Engineer: A phenylalanine sits exposed at the end of a helix in our target, the archaeal DNA/RNA-binding protein Alba, and a nanobody is modelled against it.

Target: MAEESQVMIGKKPVMNYVVACLTAFNSGAKRVVVKARGRSISRAVDVVELLRRAFLKDLNIEKIEIGTQEMSSPDRPKTNVSTIEISLTKKE

Starting nanobody: QVQLQESGGGLVQAGGSLRLSCAASGSISSIKDRGWYRQAPGKQRELVAHSFGSGKTLYADSVKGRFTISRDNAKNTVYLQMNSLKPEDTAVYYCNAIVVDEYRGFTIYWGQGTQVTVSS

Predicted structure:
């Protein structure tokens, strides 16, 4: 793929991430990867479903990958955080 | 019941202008995420313009520079000013409103649609 953009779902309103994905596609991205961890996973799915149902009817969910990220820091115990990556393309 | 009502459609000559209105009533009248979509016969519904709660706007490439989305919050109404109309703009135009509740999910409210026909 010539160009891929990534959108990491954080604490902002869901619609902010919808805008980010739309902006990426409008700027020429061929693929947008929506990424999220832990509690943000539900929000990532909301972003993708809003895109598909309201903004980009020709949106293709190319791949959904789930996983685990091991998190550690000097002042905290090691933890395992669930992850998701949702790869989006538009039909030609 | 929550209602979105489009108005302002009709028949217009190519090069002409139309202004569509979308009034919201009931529990969704204050919703800020509002948009316009269109569907031509045999085609999928496509985005025309969206006004985000943040204040940003988004336009489909095919309408940039010709169409303008605006709102009147006092009337809970969103408008689509369509200038320099082309036969390719012929479609049923729908407005929507989007509510996102982090605990209850999201809802997309759709209007019933208004026909726009652009003759050559």
């Amino acid at each position: 793929m010539a160009e891929e953009s990534q959108v990491m779902i954080g604490k902002k309103p869901v619609m902010n991430y919808v805008v980010a994905c739309l902006t990426a596609f409008n700027s020429g991205a061929k693929r947008v990867v929506v990424k999220a961890r832990g509690r943000s996973i539900s929000r990532a799915v909301d972003v993708v479903e809003l895109l598909r149902r309201a903004f980009l009817k020709d949106l293709n969910i190319e791949k959904i990958e789930i996983g685990t990220q091991e998190m550690s820091s000097p002042d905290r115990p090691k933890t395992n955080v669930s992850t998701i990556e949702i790869s989006l393309t538009k039909k030609e | 019941q929550v209602q979105l009502q489009e108005s302002g459609g009709g028949l217009v000559q190519a090069g002409g202008s139309l202004r569509l209105s979308c009034a919201a009533s009931g529990s969704i009248s204050s919703i800020k995420d509002r948009g316009w979509y269109r569907q031509a016969p045999g085609k999928q519904r496509e985005l025309v313009a969206h006004s985000f709660g943040s204040g940003k706007t988004l336009y489909a490439d095919s309408v940039k520079g010709r169409f303008t989305i605006s709102r009147d919050n006092a009337k809970n109404t969103v408008y689509l000013q369509m200038n320099s109309l082309k036969p390719e703009d012929t479609a049923v135009y729908y407005c929507n409103a989007i509510v996102v509740d982090e605990y209850r999910g999201f809802t997309i409210y759709w209007g019933q649609g208004t026909q726009v026909t652009v003759s050559s």

What surrounds that residue?

Analyst: It is the target's F55. Its helix also carries D46, E49, L50, R53 and A54, while a neighbouring helix offers V14, M15, V19 and L22. The nanobody meets this surface with its three CDR loops and some framework. Numbering runs sequentially along each chain, without an antibody scheme. Every structure and binding outcome we discuss is computed, with nothing measured.

Engineer: The first step is I108M, in the nanobody's CDR3. What happens?

Analyst: Predicted affinity increases. I108 lies against the target's L50, R53 and A54, whereas methionine keeps only A54. The binder's I98 picks up L50, and its L58 loses L22. The flexible chain may let its neighbours settle better, though the contacts offer no clear explanation. M108 enters the parent sequence, the best design so far.

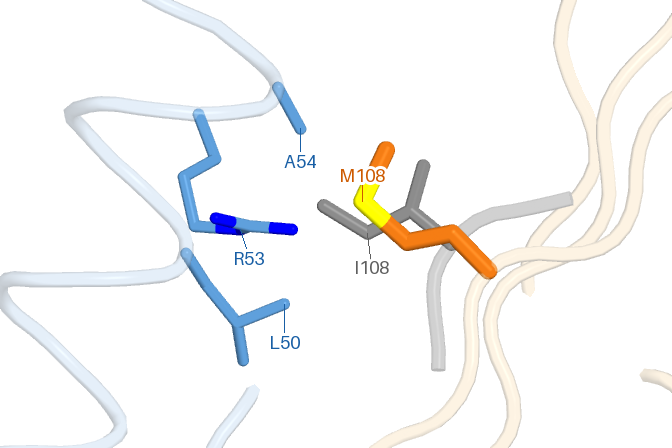
I108M beside L50, R53 and A54, with the old side chain gray, the new one orange and target residues blue. In every panel, a dashed line is a polar contact in that particular model; the description keeps to bonds found in a majority of the models.

Engineer: What about F106R, also in CDR3?

Analyst: The predicted effect is strongly negative. F106 rests on the target's D46, E49, L50 and R53, and with arginine the model finds no reliable placement for the nanobody. The nearby acids might seem to invite a positive charge, but this patch probably favors a ring covering L50 and the carbon stems of the charged residues.

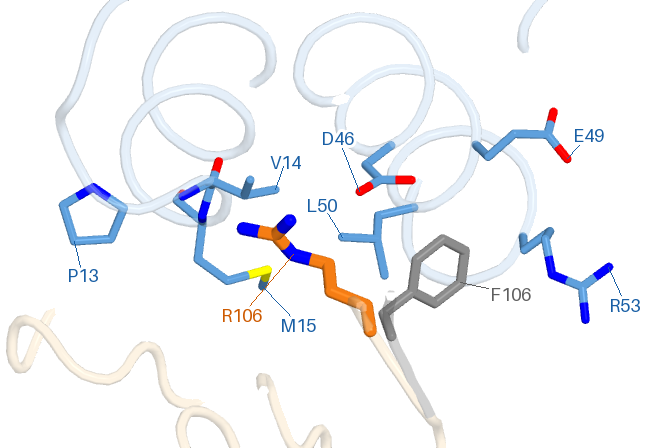
F106R laid onto the earlier design's pose, near D46, E49, L50 and R53.

Engineer: And K56Y+E102W+F106K?

Analyst: Predicted binding is much weaker. In the parent sequence, K56 of CDR2 touches the target's V19 and E102 of CDR3 grazes R43. The variant has no dependable pose. Losing the F106 ring again is a plausible cause, but the mutations cannot be separated.

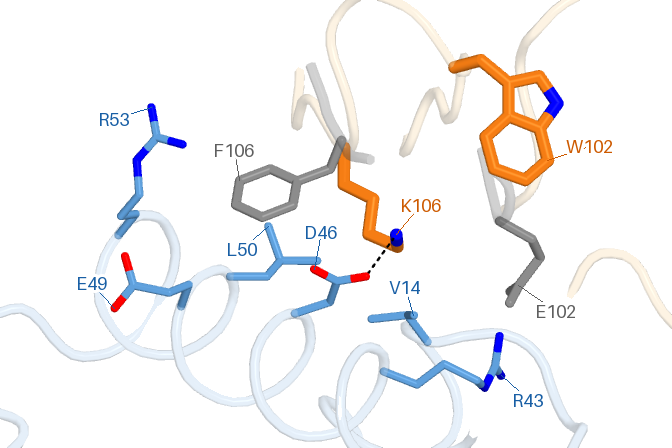
F106K and E102W, with the target's V14, R43, D46, E49, L50 and R53.

Engineer: How does D33I+H50V+E102F fare?

Analyst: Predicted affinity falls sharply. D33 in CDR1 normally meets the target's M15, and H50 in CDR2 meets F55. Making these and position 102 more hydrophobic leaves the binding mode uncertain, so adding grease is no guarantee even beside nonpolar partners.

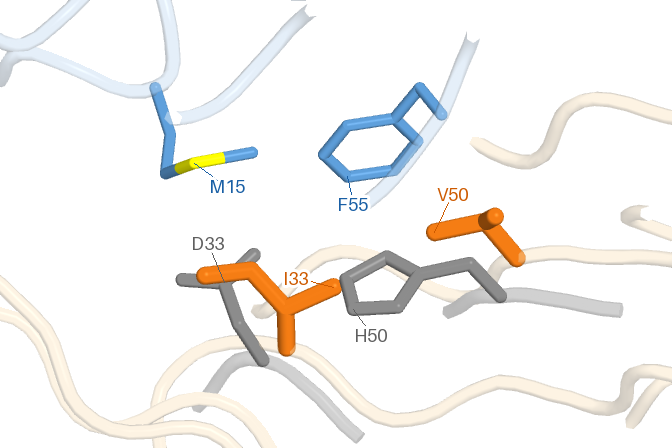
D33I and H50V beside the target's M15 and F55.

Engineer: What does L58I do in CDR2?

Analyst: Predicted affinity is essentially unchanged. Leucine only brushes the target's L22 and F55, while isoleucine settles against F55. This looks like an even trade between similar side chains, and L58 stays.

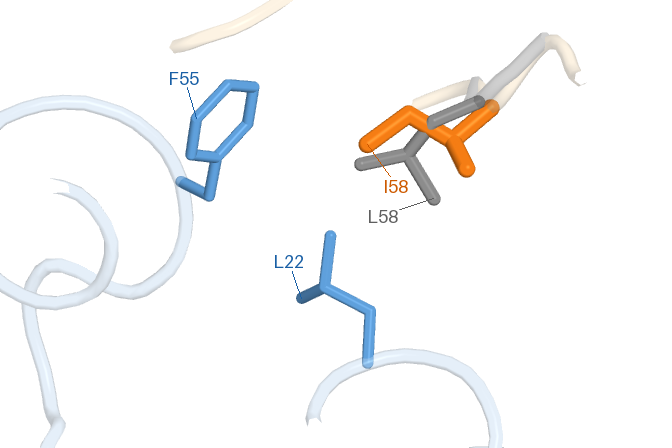
L58I with the target's L22 and F55.

Engineer: Next is V100L+M108L, both in CDR3.

Analyst: Predicted affinity is far lower. V100 touches the target's V14 and M15, but leucine retains only V14. L108 adds R53 to the existing A54 contact. The longer side chain at 100 may fit poorly against M15, although this pair doesn't isolate it.

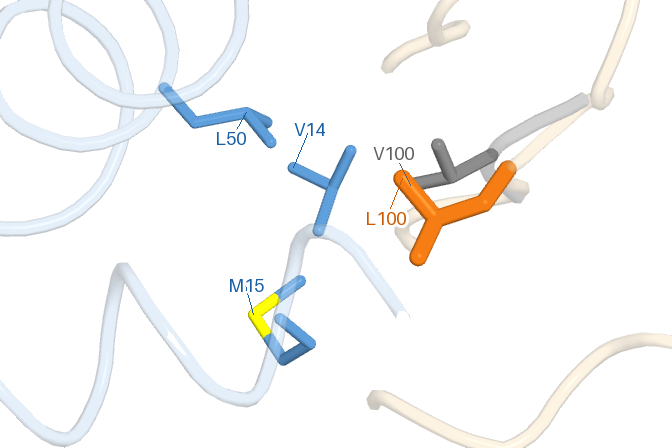
V100L near the target's V14, M15 and L50.

Engineer: What comes of F52H, in CDR2?

Analyst: It has a large negative predicted effect. F52 spans the target's M15, V19, L22 and F55. Histidine keeps M15 and V19 and hydrogen-bonds to N16, but gives up L22 and F55, and the binder's V100 loses M15. A polar bond apparently cannot replace hydrophobic packing across both helices.

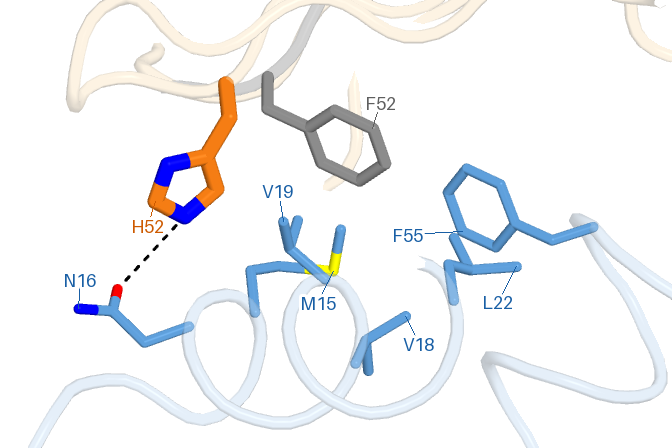
F52H among the target's M15, N16, V18, V19, L22 and F55.

Engineer: And the combination D33S+F52E+F106Y?

Analyst: Predicted binding weakens greatly. No trustworthy complex emerges to compare with the parent's contacts at M15, F55 and L50. Burying a charge where F52 sat is likely costly, though the other mutations may contribute.

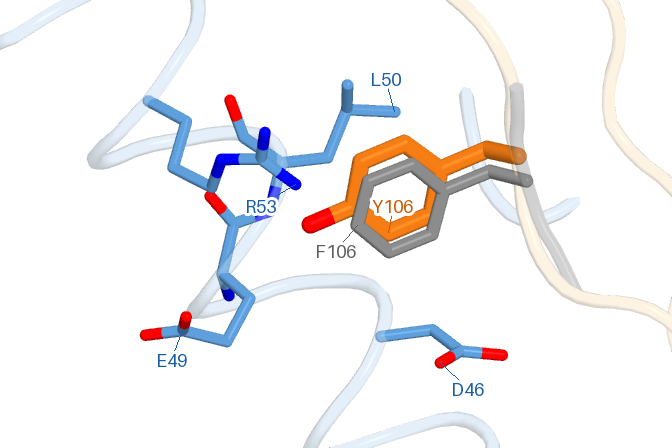
F106Y with the target's D46, E49, L50 and R53.

Engineer: What about V100L+E102R+F106Y?

Analyst: Predicted affinity decreases steeply. L100 hardly reaches the target's V14 and M15, and R102 finds no lasting partner where glutamate grazed R43. Y106 keeps D46 and L50 and hydrogen-bonds to R53, but loses E49. V100L has now appeared twice with a large loss, which makes it a suspect without proving the case.

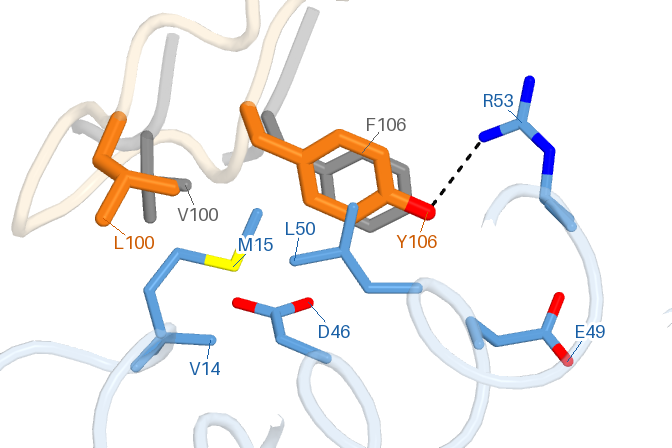
F106Y and V100L, with the target's V14, M15, D46, E49, L50 and R53.

Engineer: How does I28T+D33N+K56Y compare?

Analyst: Predicted binding is stronger. Position 28, in CDR1, makes no stable target contact either way. N33 preserves the M15 contact while shedding a charge, and Y56 keeps V19 and adds a hydrogen bond to the target's N26. Either change could suit this largely nonpolar surface, but the credit is shared. All three mutations join the parent sequence.

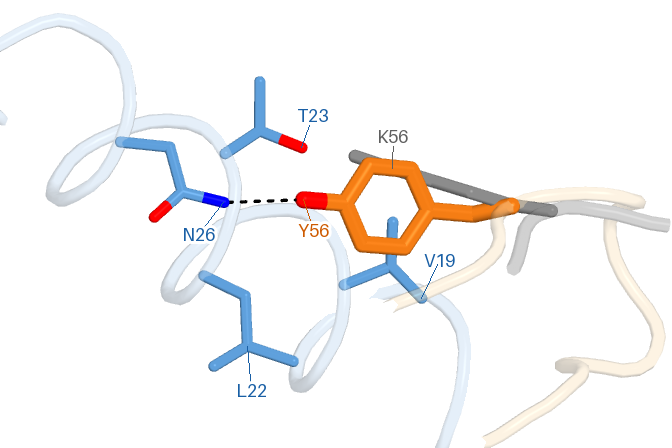
K56Y beside the target's V19, L22, T23 and N26.

Engineer: What does F52I do to that parent?

Analyst: The predicted effect is neutral. Isoleucine holds the target's M15, V19 and F55 and releases V18 and L22. Meanwhile the binder's E102 gains contact with P13 and V14, including a hydrogen bond to the V14 backbone, which may compensate. Set against histidine, this suggests hydrophobicity matters more here than a ring. F52 is retained.

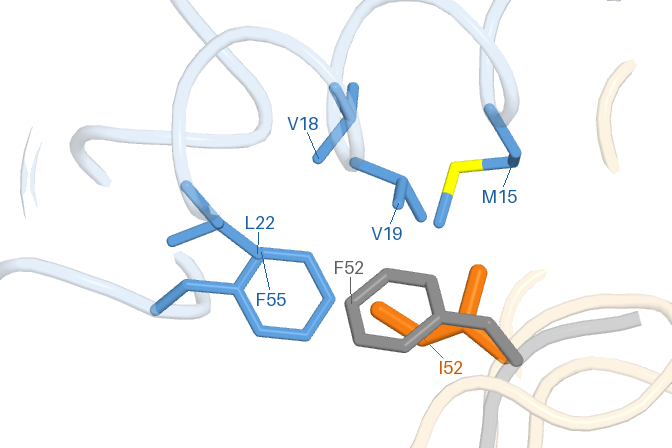
F52I among the target's M15, V18, V19, L22 and F55.

Engineer: And Y56F?

Analyst: Predicted affinity holds about level. Removing the hydroxyl removes the hydrogen bond to the target's N26, while the ring stays on V19. That bond therefore seems to contribute little and is unlikely to explain the earlier gain. The parent sequence keeps Y56.

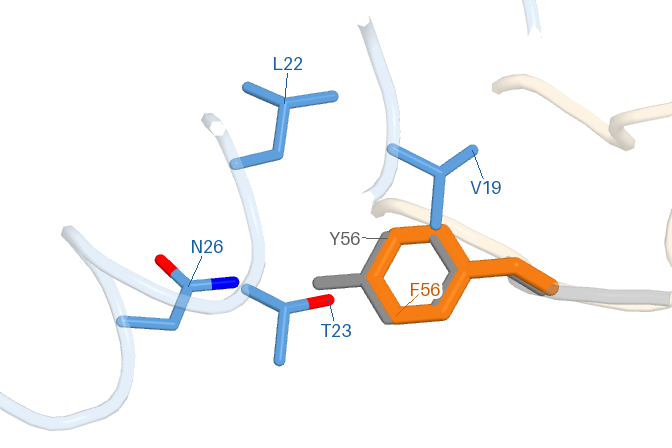
Y56F beside the target's V19, L22, T23 and N26.

Engineer: What happens with N33I?

Analyst: Predicted affinity drops heavily. Asparagine sits against the target's M15, and isoleucine alone is enough to make the pose unreliable. Aspartate and asparagine both fit, so their compact polar shape may matter, or isoleucine's branch near the backbone may crowd the site. This could also account for the loss with D33I earlier.

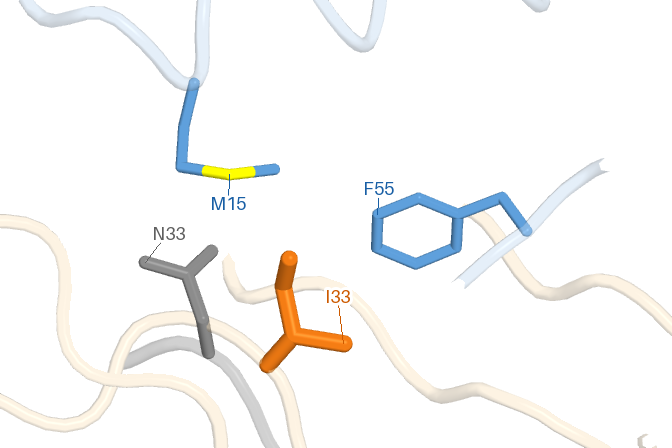
N33I near the target's M15 and F55.

Engineer: How about H50W+E102Q?

Analyst: Predicted binding is much the same. Tryptophan lies against the target's F55 as histidine does, and glutamine skims R43 as glutamate does. Barring effects that cancel, position 50 accepts a larger ring and the charge at 102 matters little in this parent. Neither mutation is kept.

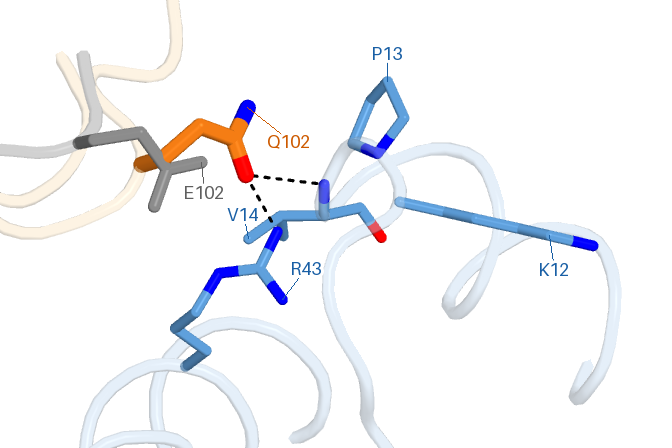
E102Q with the target's K12, P13, V14 and R43.

Engineer: And F52R+F106D?

Analyst: The predicted effect is severely negative. Charges replace the ring on the target's M15, V19 and F55 and the ring on L50, and no convincing pose remains. Aspartate would also face the like charges of D46 and E49. Either mutation could plausibly be enough.

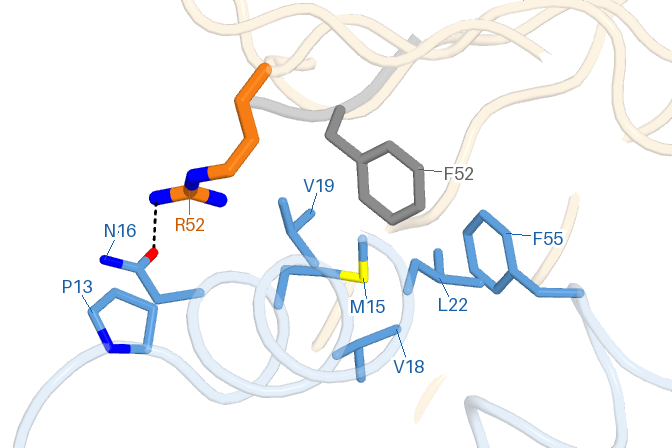
F52R with the target's P13, M15, N16, V18, V19, L22 and F55.

Engineer: What does Y103G+M108L give, in CDR3?

Analyst: Predicted affinity is higher. Position 103 has no persistent target contact before or after, and 108 trades a faint touch on A54 for faint ones on L50 and R53. Elsewhere, the binder's framework Y37 gains packing on A54, and E102 reaches P13 and hydrogen-bonds to the V14 backbone. Glycine may let the loop bend into place, though neither mutation is isolated. Both enter the parent sequence. With L108 acceptable here, V100L looks more suspect in the earlier pair.

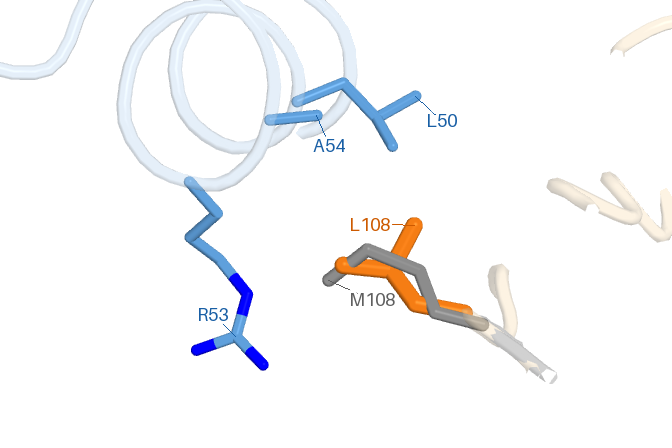
M108L beside the target's L50, R53 and A54.

Engineer: What about L58F+G105D+F106M?

Analyst: Predicted binding is far weaker. In the parent, L58 touches the target's L22, G105 has no regular partner, and F106 covers the patch around L50. The variant cannot be placed with confidence. Methionine may be a poor substitute for a flat ring, but added bulk at 58 or lost flexibility at 105 could also be responsible.

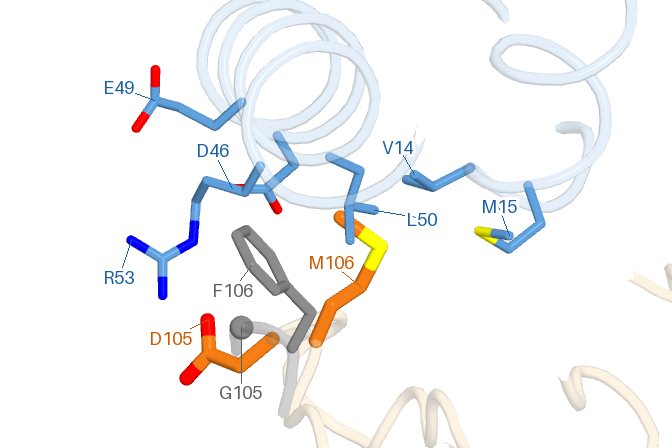
F106M and G105D laid onto the earlier design's pose, near V14, M15, D46, E49, L50 and R53.

Engineer: And N33G+S54M+F106V?

Analyst: Predicted affinity decreases by a wide margin. Glycine removes the side chain facing the target's M15, methionine enlarges a CDR2 residue that just grazes V19, and valine shrinks the cover over L50. The pose is again uncertain, and the blame cannot be divided.

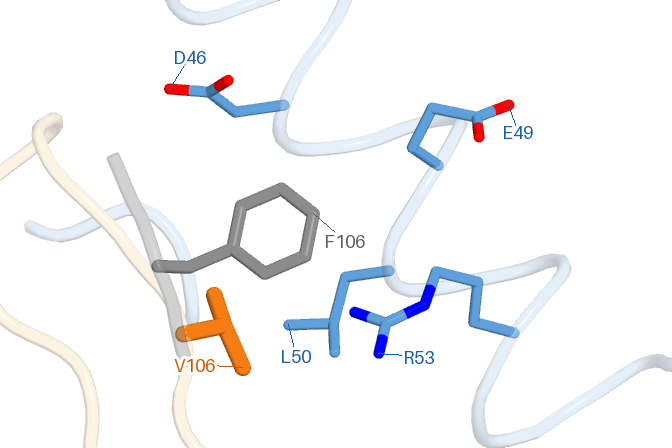
F106V with the target's D46, E49, L50 and R53.

Engineer: Which design comes out best overall?

Analyst: The one carrying I28T+D33N+K56Y+Y103G+I108L. Its predicted affinity is far higher than the starting nanobody's, and its interface is modelled with confidence.

Final nanobody: QVQLQESGGGLVQAGGSLRLSCAASGSTSSIKNRGWYRQAPGKQRELVAHSFGSGYTLYADSVKGRFTISRDNAKNTVYLQMNSLKPEDTAVYYCNAIVVDEGRGFTLYWGQGTQVTVSS

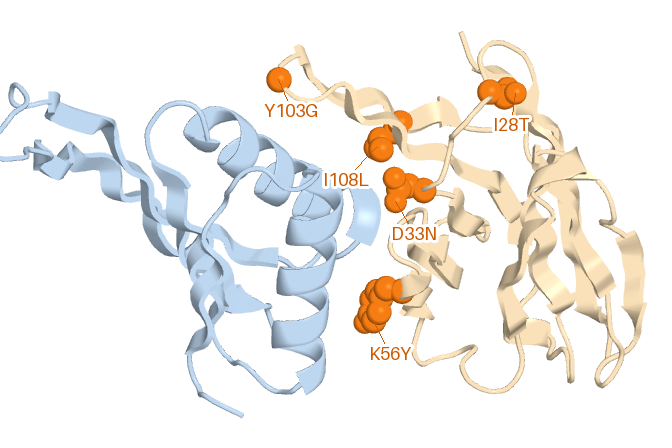
The final complex, with the target pale blue, the binder pale orange and side chains that differ from the start as orange spheres.

Engineer: So what does this target want from a binder?

Analyst: The predictions favor hydrophobic cover over the target's M15, V19, L22 and F55. Binder position 52 is central and takes phenylalanine or isoleucine. Around it sit I98 on M15 and F55, V100 on V14 and M15, a ring at 50 on F55, a ring at 56 on V19, and leucine or isoleucine at 58. Position 33 favors asparagine or aspartate against M15.

They also favor phenylalanine at 106, across the target's D46, E49, L50 and R53. At the edges, the binder's Y37 hydrogen-bonds to the A54 backbone, while E102 bonds to the V14 backbone and forms a salt bridge with R43, whose own worth is untested.

The changes to avoid are polar or charged residues at 52, isoleucine at 33 and probably leucine at 100. Every variant replacing F106 also has much weaker predicted binding, although only arginine appears alone. On this surface, preserving the nonpolar fit seems to count for more than adding a hydrogen bond.